Client: My target is a Knr4/Smi1-like domain-containing protein from Deinococcus ruber, possibly just one domain of it, with this sequence: MALGSPLLGLEVYNMTILDSLHHKMKILPVDTYDPSATMQPPAKPEQIEKPLEHFPNVPRDYLELIRLHNGMTFMYNIPGSILFIMRILSVEDAIDMMLDWHPYLIENMPNTFFFGQDGDEVYLYGTNNGKYGVYRVGIADGEWDGAEYIGKSLASILVEGEGWASY

My starting design is an 85-residue minibinder: MSFRLLFLFLRELSLALKSRGFRKTANRSRLSPSGLLFKEIFYERDGVDLVVRIYSEPFDDDNTLYIFQFRVGDKVAFLRFVAAR

Backbone model:
């Protein structure tokens, strides 16, 4: 009874978003572009609990990721080409962005949560034209007209390959 | 945090280029033969192409050296700064 079996459902201790990661998606052990996005230790409960009191709507799959690694880089590449890359912000960095940079965006892109980056682009959760999901936007072009929809969630992107696996 | 400094600098650079009429035409991540991961951002203004290449190297046990290479034709300039990891 994998579907919600009390034994299996209660005991799916080892089944994480990373255990179900799309087979083409890689986690970089080291990020030589941005060393802060090198695979980090798990976030400790104290790093999460107090900030959550101020941000009760942090996406649950983001929280799942940082409880496993408080910052890491996901990449899909083929020989000669990197086709997708997404760096997950540590919870400290995500909160810093929400306090310092997010007010800058309130006018143009309200109700967003910045959780990731790729150099000159950022990844955020938000809603555009009634469609909630993960978007990517240039760091100097913080407006919906320039945002690219990637997928409905981090889980859909990382597990199901939404937004990148067809390339 | 090194992310914060890298982000703020790259954002200010992006805004400065935009205010001078440069348009971002492409960007990509690359992996060198030696395994160095770097970012290339392509800009254009009035027939002039600018390529910004960004990467980092270890500086010491606690610090990272960030390198920005600016290329216009065969002319190259560099900006380097050190930030805590």
């Amino acid at each position: 009874m994998a579907l919600g079996s009390p034994l299996l459902g209660l005991e799916v201790y080892n089944m994480t978003i990373l255990d179900s990661l799309h087979h083409k998606m890689k986690i970089l052990p080291v990020d030589t572009y941005d060393p802060s996005a090198t695979m980090q230790p798990p976030a400790k409960p104290e790093q999460i609990e107090k900030p959550l009191e101020h941000f009760p709507n942090v996406p649950r799959d983001y929280l799942e990721l940082i409880r496993l690694h408080n910052g890491m880089t996901f990449m899909y590449n083929i020989p000669g080409s990197i086709l997708f890359i997404m760096r997950i912000l540590s919870v400290e960095d995500a909160i810093d962005m929400m306090l310092d940079w997010h007010p800058y965006l309130i006018e143009n892109m309200p109700n967003t949560f910045f959780f990731g980056q790729d150099g000159d682009e950022v990844y955020l959760y938000g809603t555009n034209n009634g469609k909630y999901g993960v978007y990517r936007v240039g760091i100097a072009d913080g407006e919906w007209d320039g945002a690219e929809y990637i997928g409905k969630s981090l889980a859909s992107i990382l597990v199901e390959g939404e937004g990148w696996a067809s390339y | 945090m090194s992310f914060r400094l890298l982000f703020l600098f790259l954002r200010e650079l992006s805004l400065a280029l935009k205010s001078r009429g440069f348009r971002k035409t492409a960007n990509r991540s690359r992996l060198s033969p030696s395994g160095l991961l770097f970012k290339e951002i392509f800009y254009e203004r009035d027939g002039v192409d600018l390529v910004v290449r960004i990467y980092s190297e270890p500086f010491d046990d606690d610090n990272t050296l960030y390198i920005f290479q600016f290329r216009v034709g065969d002319k190259v300039a560099f900006l380097r700064f050190v930030a805590a990891r």

What is the site like?

Consultant: It mixes nonpolar side chains, including Tyr33, Ile82, Met97, Trp101 and Ile139, with many acidic ones, including Asp93, Asp118, Asp120 and Glu121. The binder meets it with its first helix and several strands. All the structures and binding effects here come from computational prediction, not laboratory measurement.

Client: Does the Phe3Leu replacement, in that helix, enhance binding to the target?

Consultant: No, predicted binding is essentially unaltered. Phenylalanine rests against the target's Leu89, Asp93, Met97 and Gln117. The smaller leucine keeps Asp93 and finds Trp101, while the binder's Phe7 picks up Gln117, which may compensate.

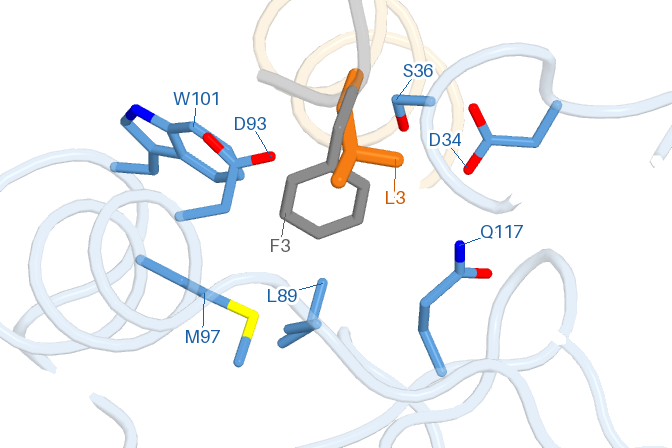
Phe3Leu near the target's Leu89, Asp93, Met97, Trp101 and Gln117, with the old side chain gray, the new one orange and target residues blue. Throughout, dashed lines are the polar contacts of just the one model drawn; the description keeps to bonds found in a majority of the models.

Client: Does Leu37Ser, in the second strand, reduce the binder's affinity?

Consultant: No, it leaves predicted affinity about as it is. Leucine lies against the target's Tyr33 and Ile85, with a backbone hydrogen bond to Thr32. Serine gives up that packing but hydrogen-bonds with Asp31, Thr32 and the Tyr33 backbone, apparently an even trade.

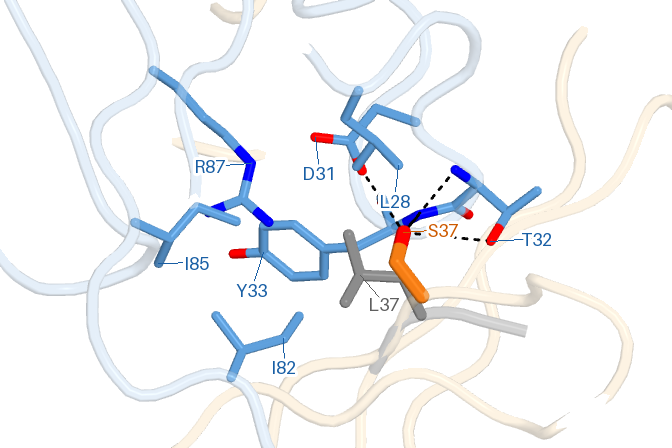
Leu37Ser beside the target's Asp31, Thr32, Tyr33 and Ile85.

Client: Would you expect Leu37Lys together with Tyr66Asp to destabilise the complex?

Consultant: Yes, the complex is likely destabilised. Lys37 forms a salt bridge with the target's Asp31 and touches Leu83 and Ile85, but leaves Tyr33. In the fourth strand, Tyr66 leans on the target's Pro35, whereas aspartate finds no lasting partner. The binder also shifts position, and either replacement could be responsible.

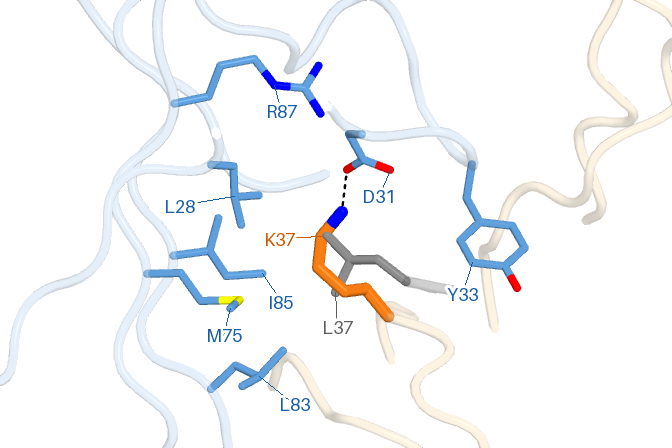
Leu37Lys among the target's Asp31, Tyr33, Leu83 and Ile85.

Client: Will Arg85Met, at the binder's C-terminus, let it engage the target more strongly?

Consultant: No, it is predicted to engage about as strongly. Arginine touches the target's Pro35 and methionine makes no consistent contact, so this terminal contact seems dispensable.

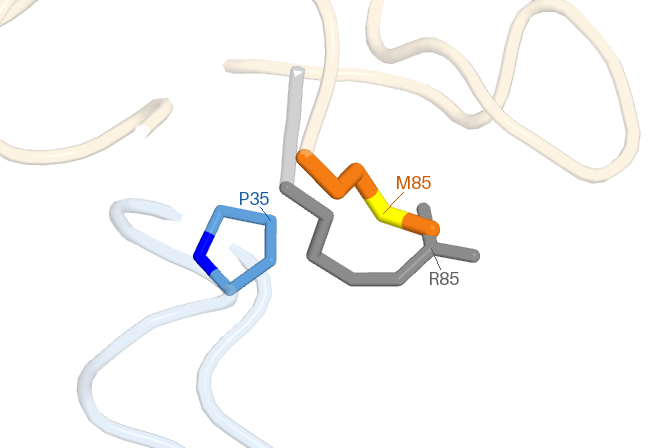
Arg85Met with the target's Pro35.

Client: Does Leu10Arg, in the first helix, enhance binding?

Consultant: No, it sharply reduces predicted binding. Leucine nestles against the target's Gly119, Asp120 and Ile139. With arginine, the binder has no reliable placement, so I cannot describe new contacts. A long, charged side chain may fit poorly here despite the nearby aspartate.

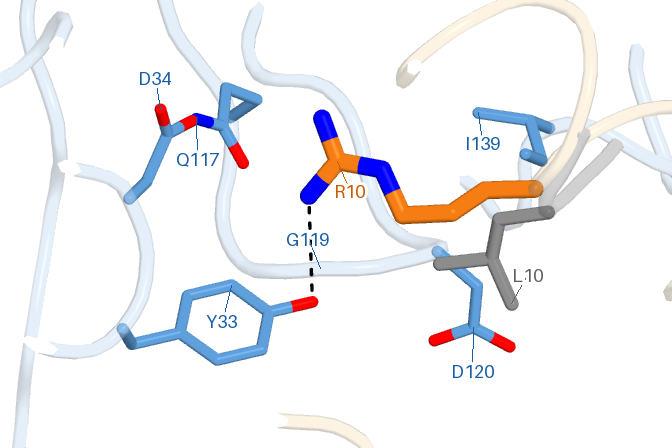
Leu10Arg near the target's Tyr33, Gly119, Asp120 and Ile139.

Client: Do Lys24Tyr and Ser29Val, both in the first strand, reduce affinity?

Consultant: Yes, they greatly reduce predicted affinity. Lys24 forms salt bridges with the target's Asp120 and Glu121, which tyrosine only grazes. Val29 keeps serine's contact with the target's Ile82, adds a backbone hydrogen bond to it and reaches Ile85. Losing the charge pairing is a plausible cause, but this step cannot separate the replacements.

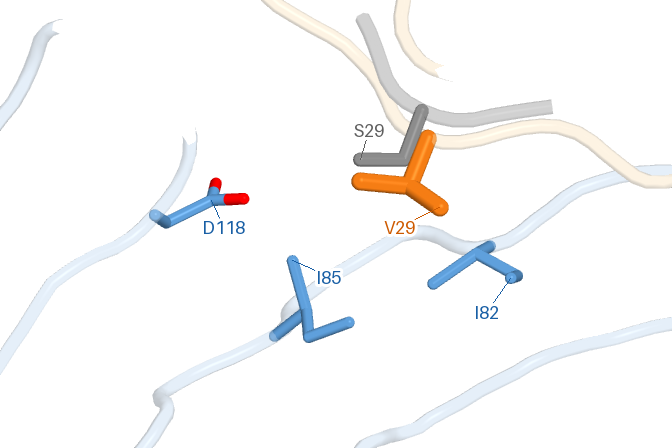
Ser29Val beside the target's Ile82, Ile85 and Asp118.

Client: Would you expect Leu10Gln to destabilise the complex?

Consultant: Yes, it is likely destabilised. Glutamine stays against the target's Gly119 and hydrogen-bonds to Tyr33, but loses Asp120 and Ile139. The polar bond apparently does not repay the loss of leucine's nonpolar fit.

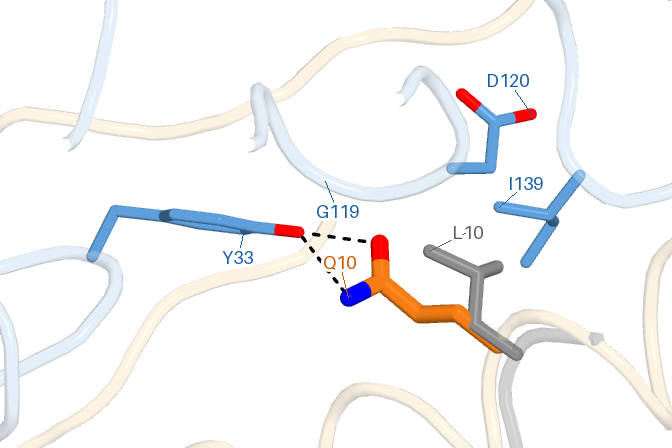
Leu10Gln with the target's Tyr33, Gly119, Asp120 and Ile139.

Client: Will Leu10Arg combined with Arg30Tyr, in the first strand, let the binder engage more strongly?

Consultant: No, less strongly, according to the prediction. Here Arg10 hydrogen-bonds to the target's Tyr33, Gln117 and the Gly119 backbone, while giving up leucine's contacts with Asp120 and Ile139. Position 30 only brushes the target with either side chain, so the contacts do not explain why the pair fares less badly than Leu10Arg alone.

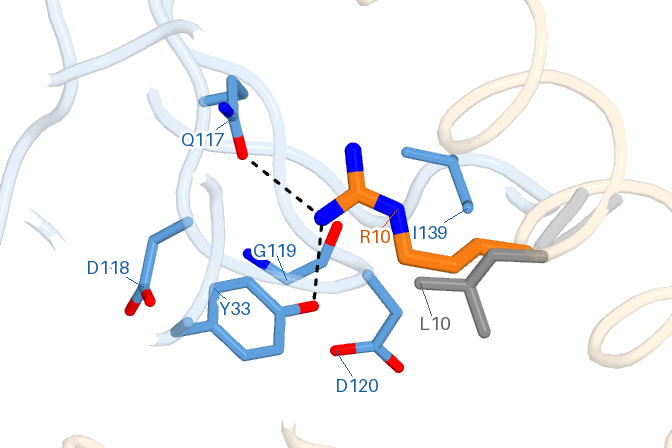
Leu10Arg, made together with Arg30Tyr, near the target's Tyr33, Gln117, Gly119, Asp120 and Ile139.

Client: Does Leu10Ala enhance binding?

Consultant: No, it reduces predicted binding. Alanine hardly reaches the target's Gly119, Asp120 and Ile139, all of which leucine touches. Being nonpolar seems insufficient without the size to fill the space.

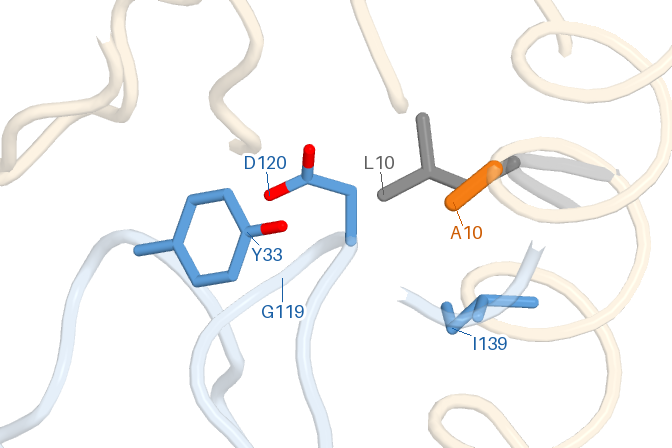
Leu10Ala facing the target's Gly119, Asp120 and Ile139.

Client: Does Phe3Met reduce affinity?

Consultant: Yes, it reduces predicted affinity. Methionine keeps the target's Leu89 and Asp93 but exchanges Met97 and Gln117 for Trp101. The binder's Lys18 also loses its hydrogen bond to the target's Ala140 backbone. Leucine makes a similar exchange without penalty, so the missing ring cannot be the whole explanation.

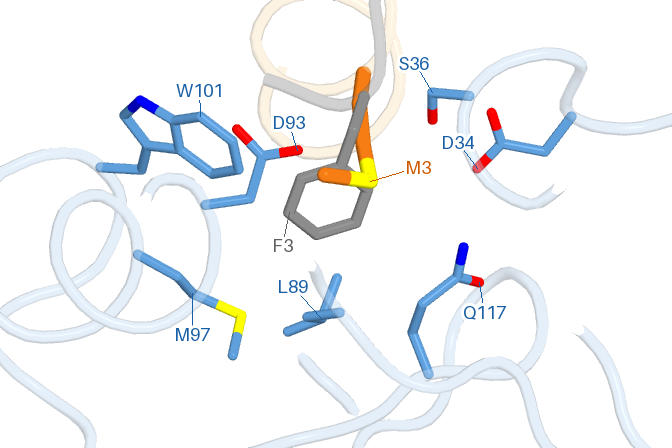
Phe3Met among the target's Leu89, Asp93, Met97, Trp101 and Gln117.

Client: Would you expect Arg4Lys in the first helix, with Ser56Ala in the third strand, to destabilise the complex?

Consultant: No, the complex is likely stabilised, and this becomes the best design so far. Arg4 forms salt bridges with the target's Asp96 and Asp100; lysine keeps the latter and lies against Trp101. Ser56 hydrogen-bonds to the target's backbone at Thr32 and Tyr33, whereas alanine makes nonpolar contact with Tyr33. The binder's Met1 also gains the target's Pro35 and Ser36, and its Ser2 bonds to Asp93. Better contact with the two aromatic residues may help, but neither replacement can take sole credit.

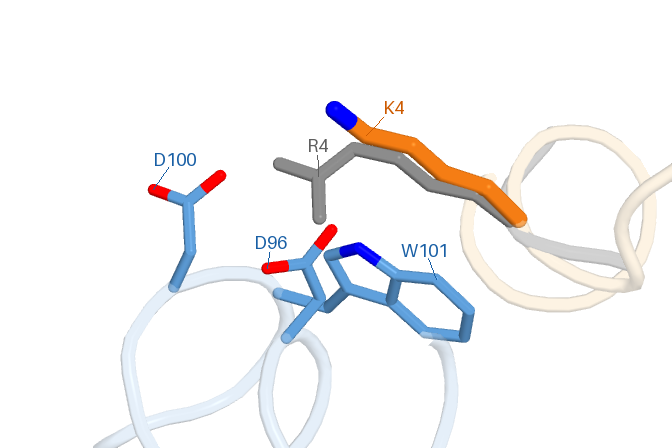
Arg4Lys beside the target's Asp96, Asp100 and Trp101.

Client: With both carried forward, will Leu36Tyr, in the second strand, let the binder engage more strongly?

Consultant: No, about as strongly in the prediction, so leucine stays. Both side chains rest on the target's Thr32, and the larger ring finds no additional partner.

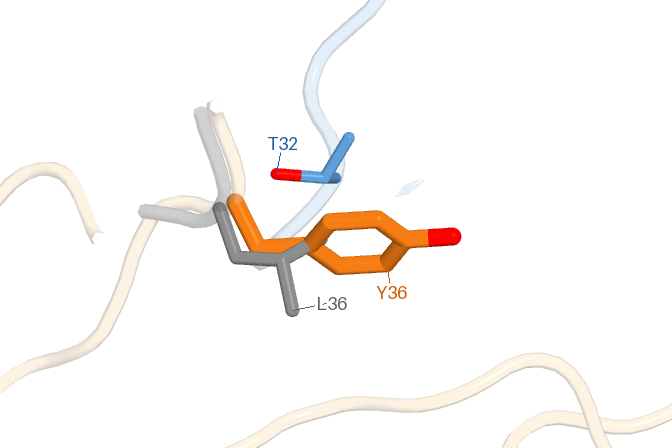
Leu36Tyr next to the target's Thr32.

Client: Does Leu37Ile enhance binding?

Consultant: Yes, it enhances predicted binding, giving a new best design so far. Isoleucine keeps the target's Tyr33, trades Ile85 for Ile82 and drops the backbone bond to Thr32. Elsewhere, the binder's Phe3, Leu31 and Lys39 gain contacts with the target's Gly119, Asn77 and Asp118 backbone respectively, though Lys4 loses its salt bridge. Isoleucine branches close to the backbone, which suits strands and may seat this one better.

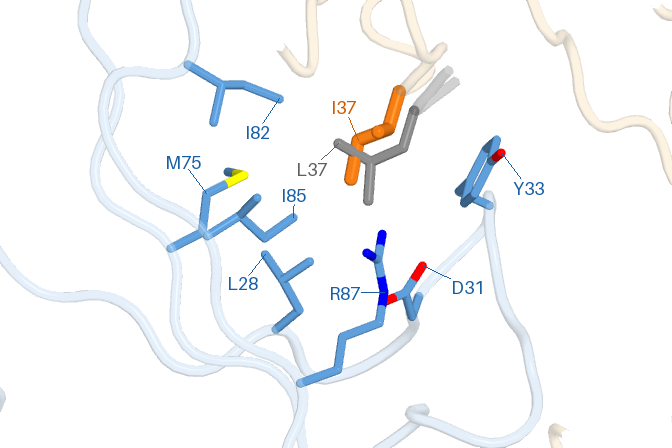
Leu37Ile among the target's Tyr33, Ile82 and Ile85.

Client: On this design, with Ile37 kept, does Phe3Leu reduce affinity?

Consultant: Yes, it greatly reduces predicted affinity. Phe3 now touches the target's Leu89, Trp101, Gln117 and Gly119, and its backbone hydrogen-bonds to Asp93. Leucine reaches just Asp93 and Trp101, and the binder's Met1 and Ser2 lose their contacts too. The same replacement is harmless in the starting design, which suggests that the ring matters more in this altered arrangement.

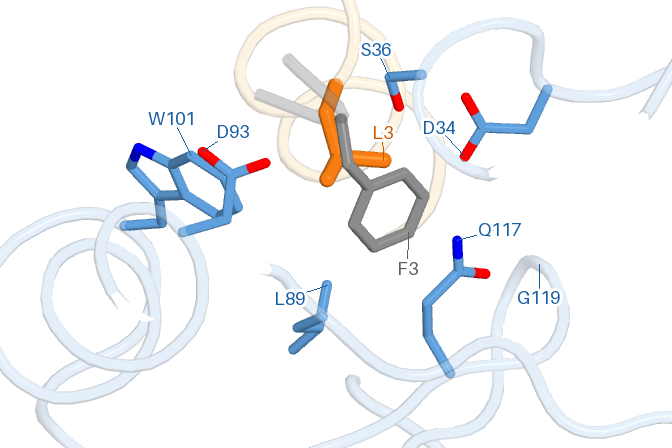
Phe3Leu near the target's Leu89, Asp93, Trp101, Gln117 and Gly119.

Client: Would you expect Leu15Ala, further along the first helix, to destabilise the complex?

Consultant: Yes, it is likely destabilised by a large margin. Leucine covers the target's Ala140, which alanine scarcely reaches. The binder's distant Met1 and Ser2 also lose their contacts, so Leu15 may help position the whole helix.

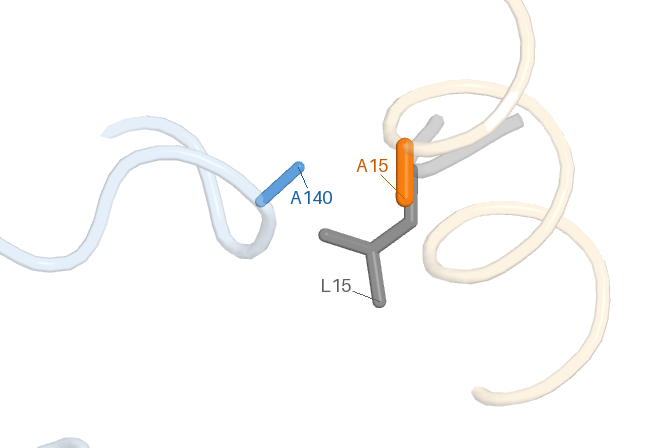
Leu15Ala opposite the target's Ala140.

Client: Will Leu10Met let the binder engage more strongly?

Consultant: No, it is expected to engage about as strongly, so leucine stays. In this design Leu10 touches the target's Gly119, while methionine touches neighboring Asp120. Unlike alanine, glutamine and arginine in the starting design, methionine is both sizeable and nonpolar, which may be why it is tolerated.

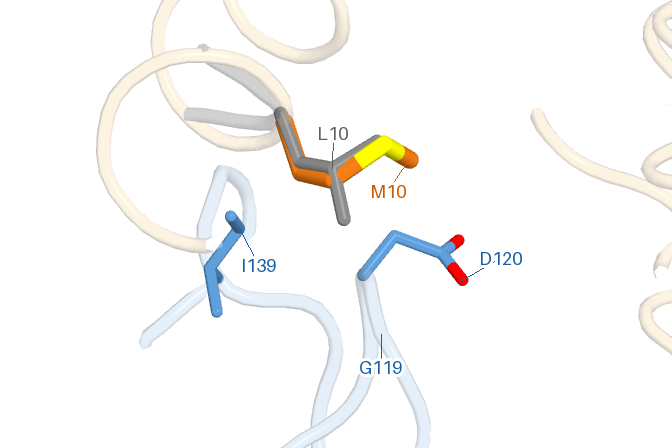
Leu10Met with the target's Gly119, Asp120 and Ile139.

Client: Does Phe3Arg together with Ser29Arg enhance binding?

Consultant: No, the pair sharply reduces predicted binding. Arg3 forms a salt bridge with the target's Asp93 and a hydrogen bond with Ser36, but abandons phenylalanine's packing and sits near the like-charged Arg87. Arg29 turns serine's hydrogen bond with the target's Asp118 into a salt bridge, keeps Ile82 and adds Ile85. The binder's Met1 and Ser2 again lose their contacts. The leucine result on this design makes position 3 the likelier cause, though Arg29 may contribute.

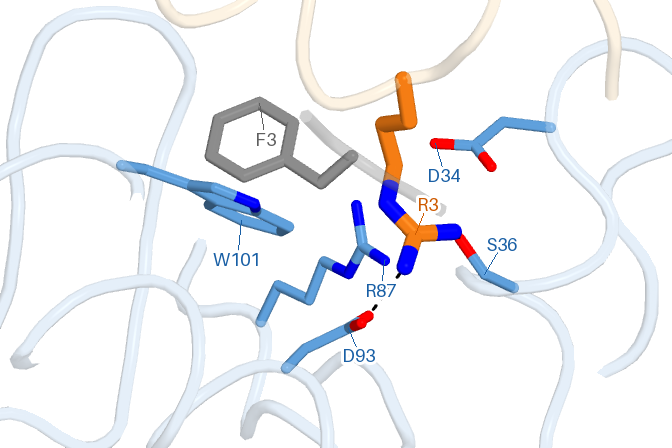
Phe3Arg, with the old binder laid onto the new pose, near the target's Ser36, Arg87, Asp93 and Trp101.

Client: Which design is best overall?

Consultant: The one carrying Arg4Lys, Leu37Ile and Ser56Ala. It is predicted to bind far better than the starting design, with a confidently modelled interface. Its sequence is: MSFKLLFLFLRELSLALKSRGFRKTANRSRLSPSGLIFKEIFYERDGVDLVVRIYAEPFDDDNTLYIFQFRVGDKVAFLRFVAAR

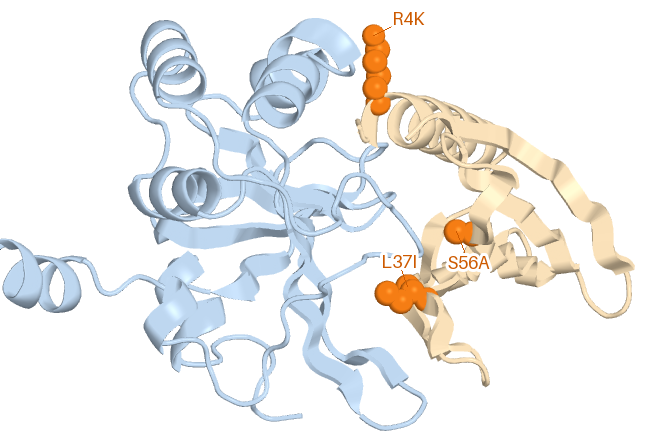
The whole final complex, with the target pale blue, the binder pale orange and side chains that differ from the start as orange spheres.

Client: What does this target want from a binder?

Consultant: The predictions favor a helix with substantial nonpolar side chains: phenylalanine at binder position 3 against the target's Leu89 and Trp101, leucine or methionine at 10 by Gly119 and Asp120, and leucine at 15 over Ala140. On the strands, they favor isoleucine at 37 against the target's Tyr33 and Ile82. Alanine at 56 also meets Tyr33, although it is only supported in combination with lysine at 4.

Several contacts persist without being tested individually. The binder's Phe7 lies against the target's Met97, Trp101 and Ile139, while its Lys18, Lys24 and Lys39 pair with acidic residues, Asp141, Asp120 with Glu121, and Asp118 respectively. Binder positions 36 and 85 each tolerate the replacement tried.

The predictions argue against shrinking Leu10 or Leu15, putting polar or charged side chains at 10, and giving up Phe3 in the final design. Even on this acidic surface, a new salt bridge or hydrogen bond is no guarantee of better predicted binding when it displaces a good nonpolar fit.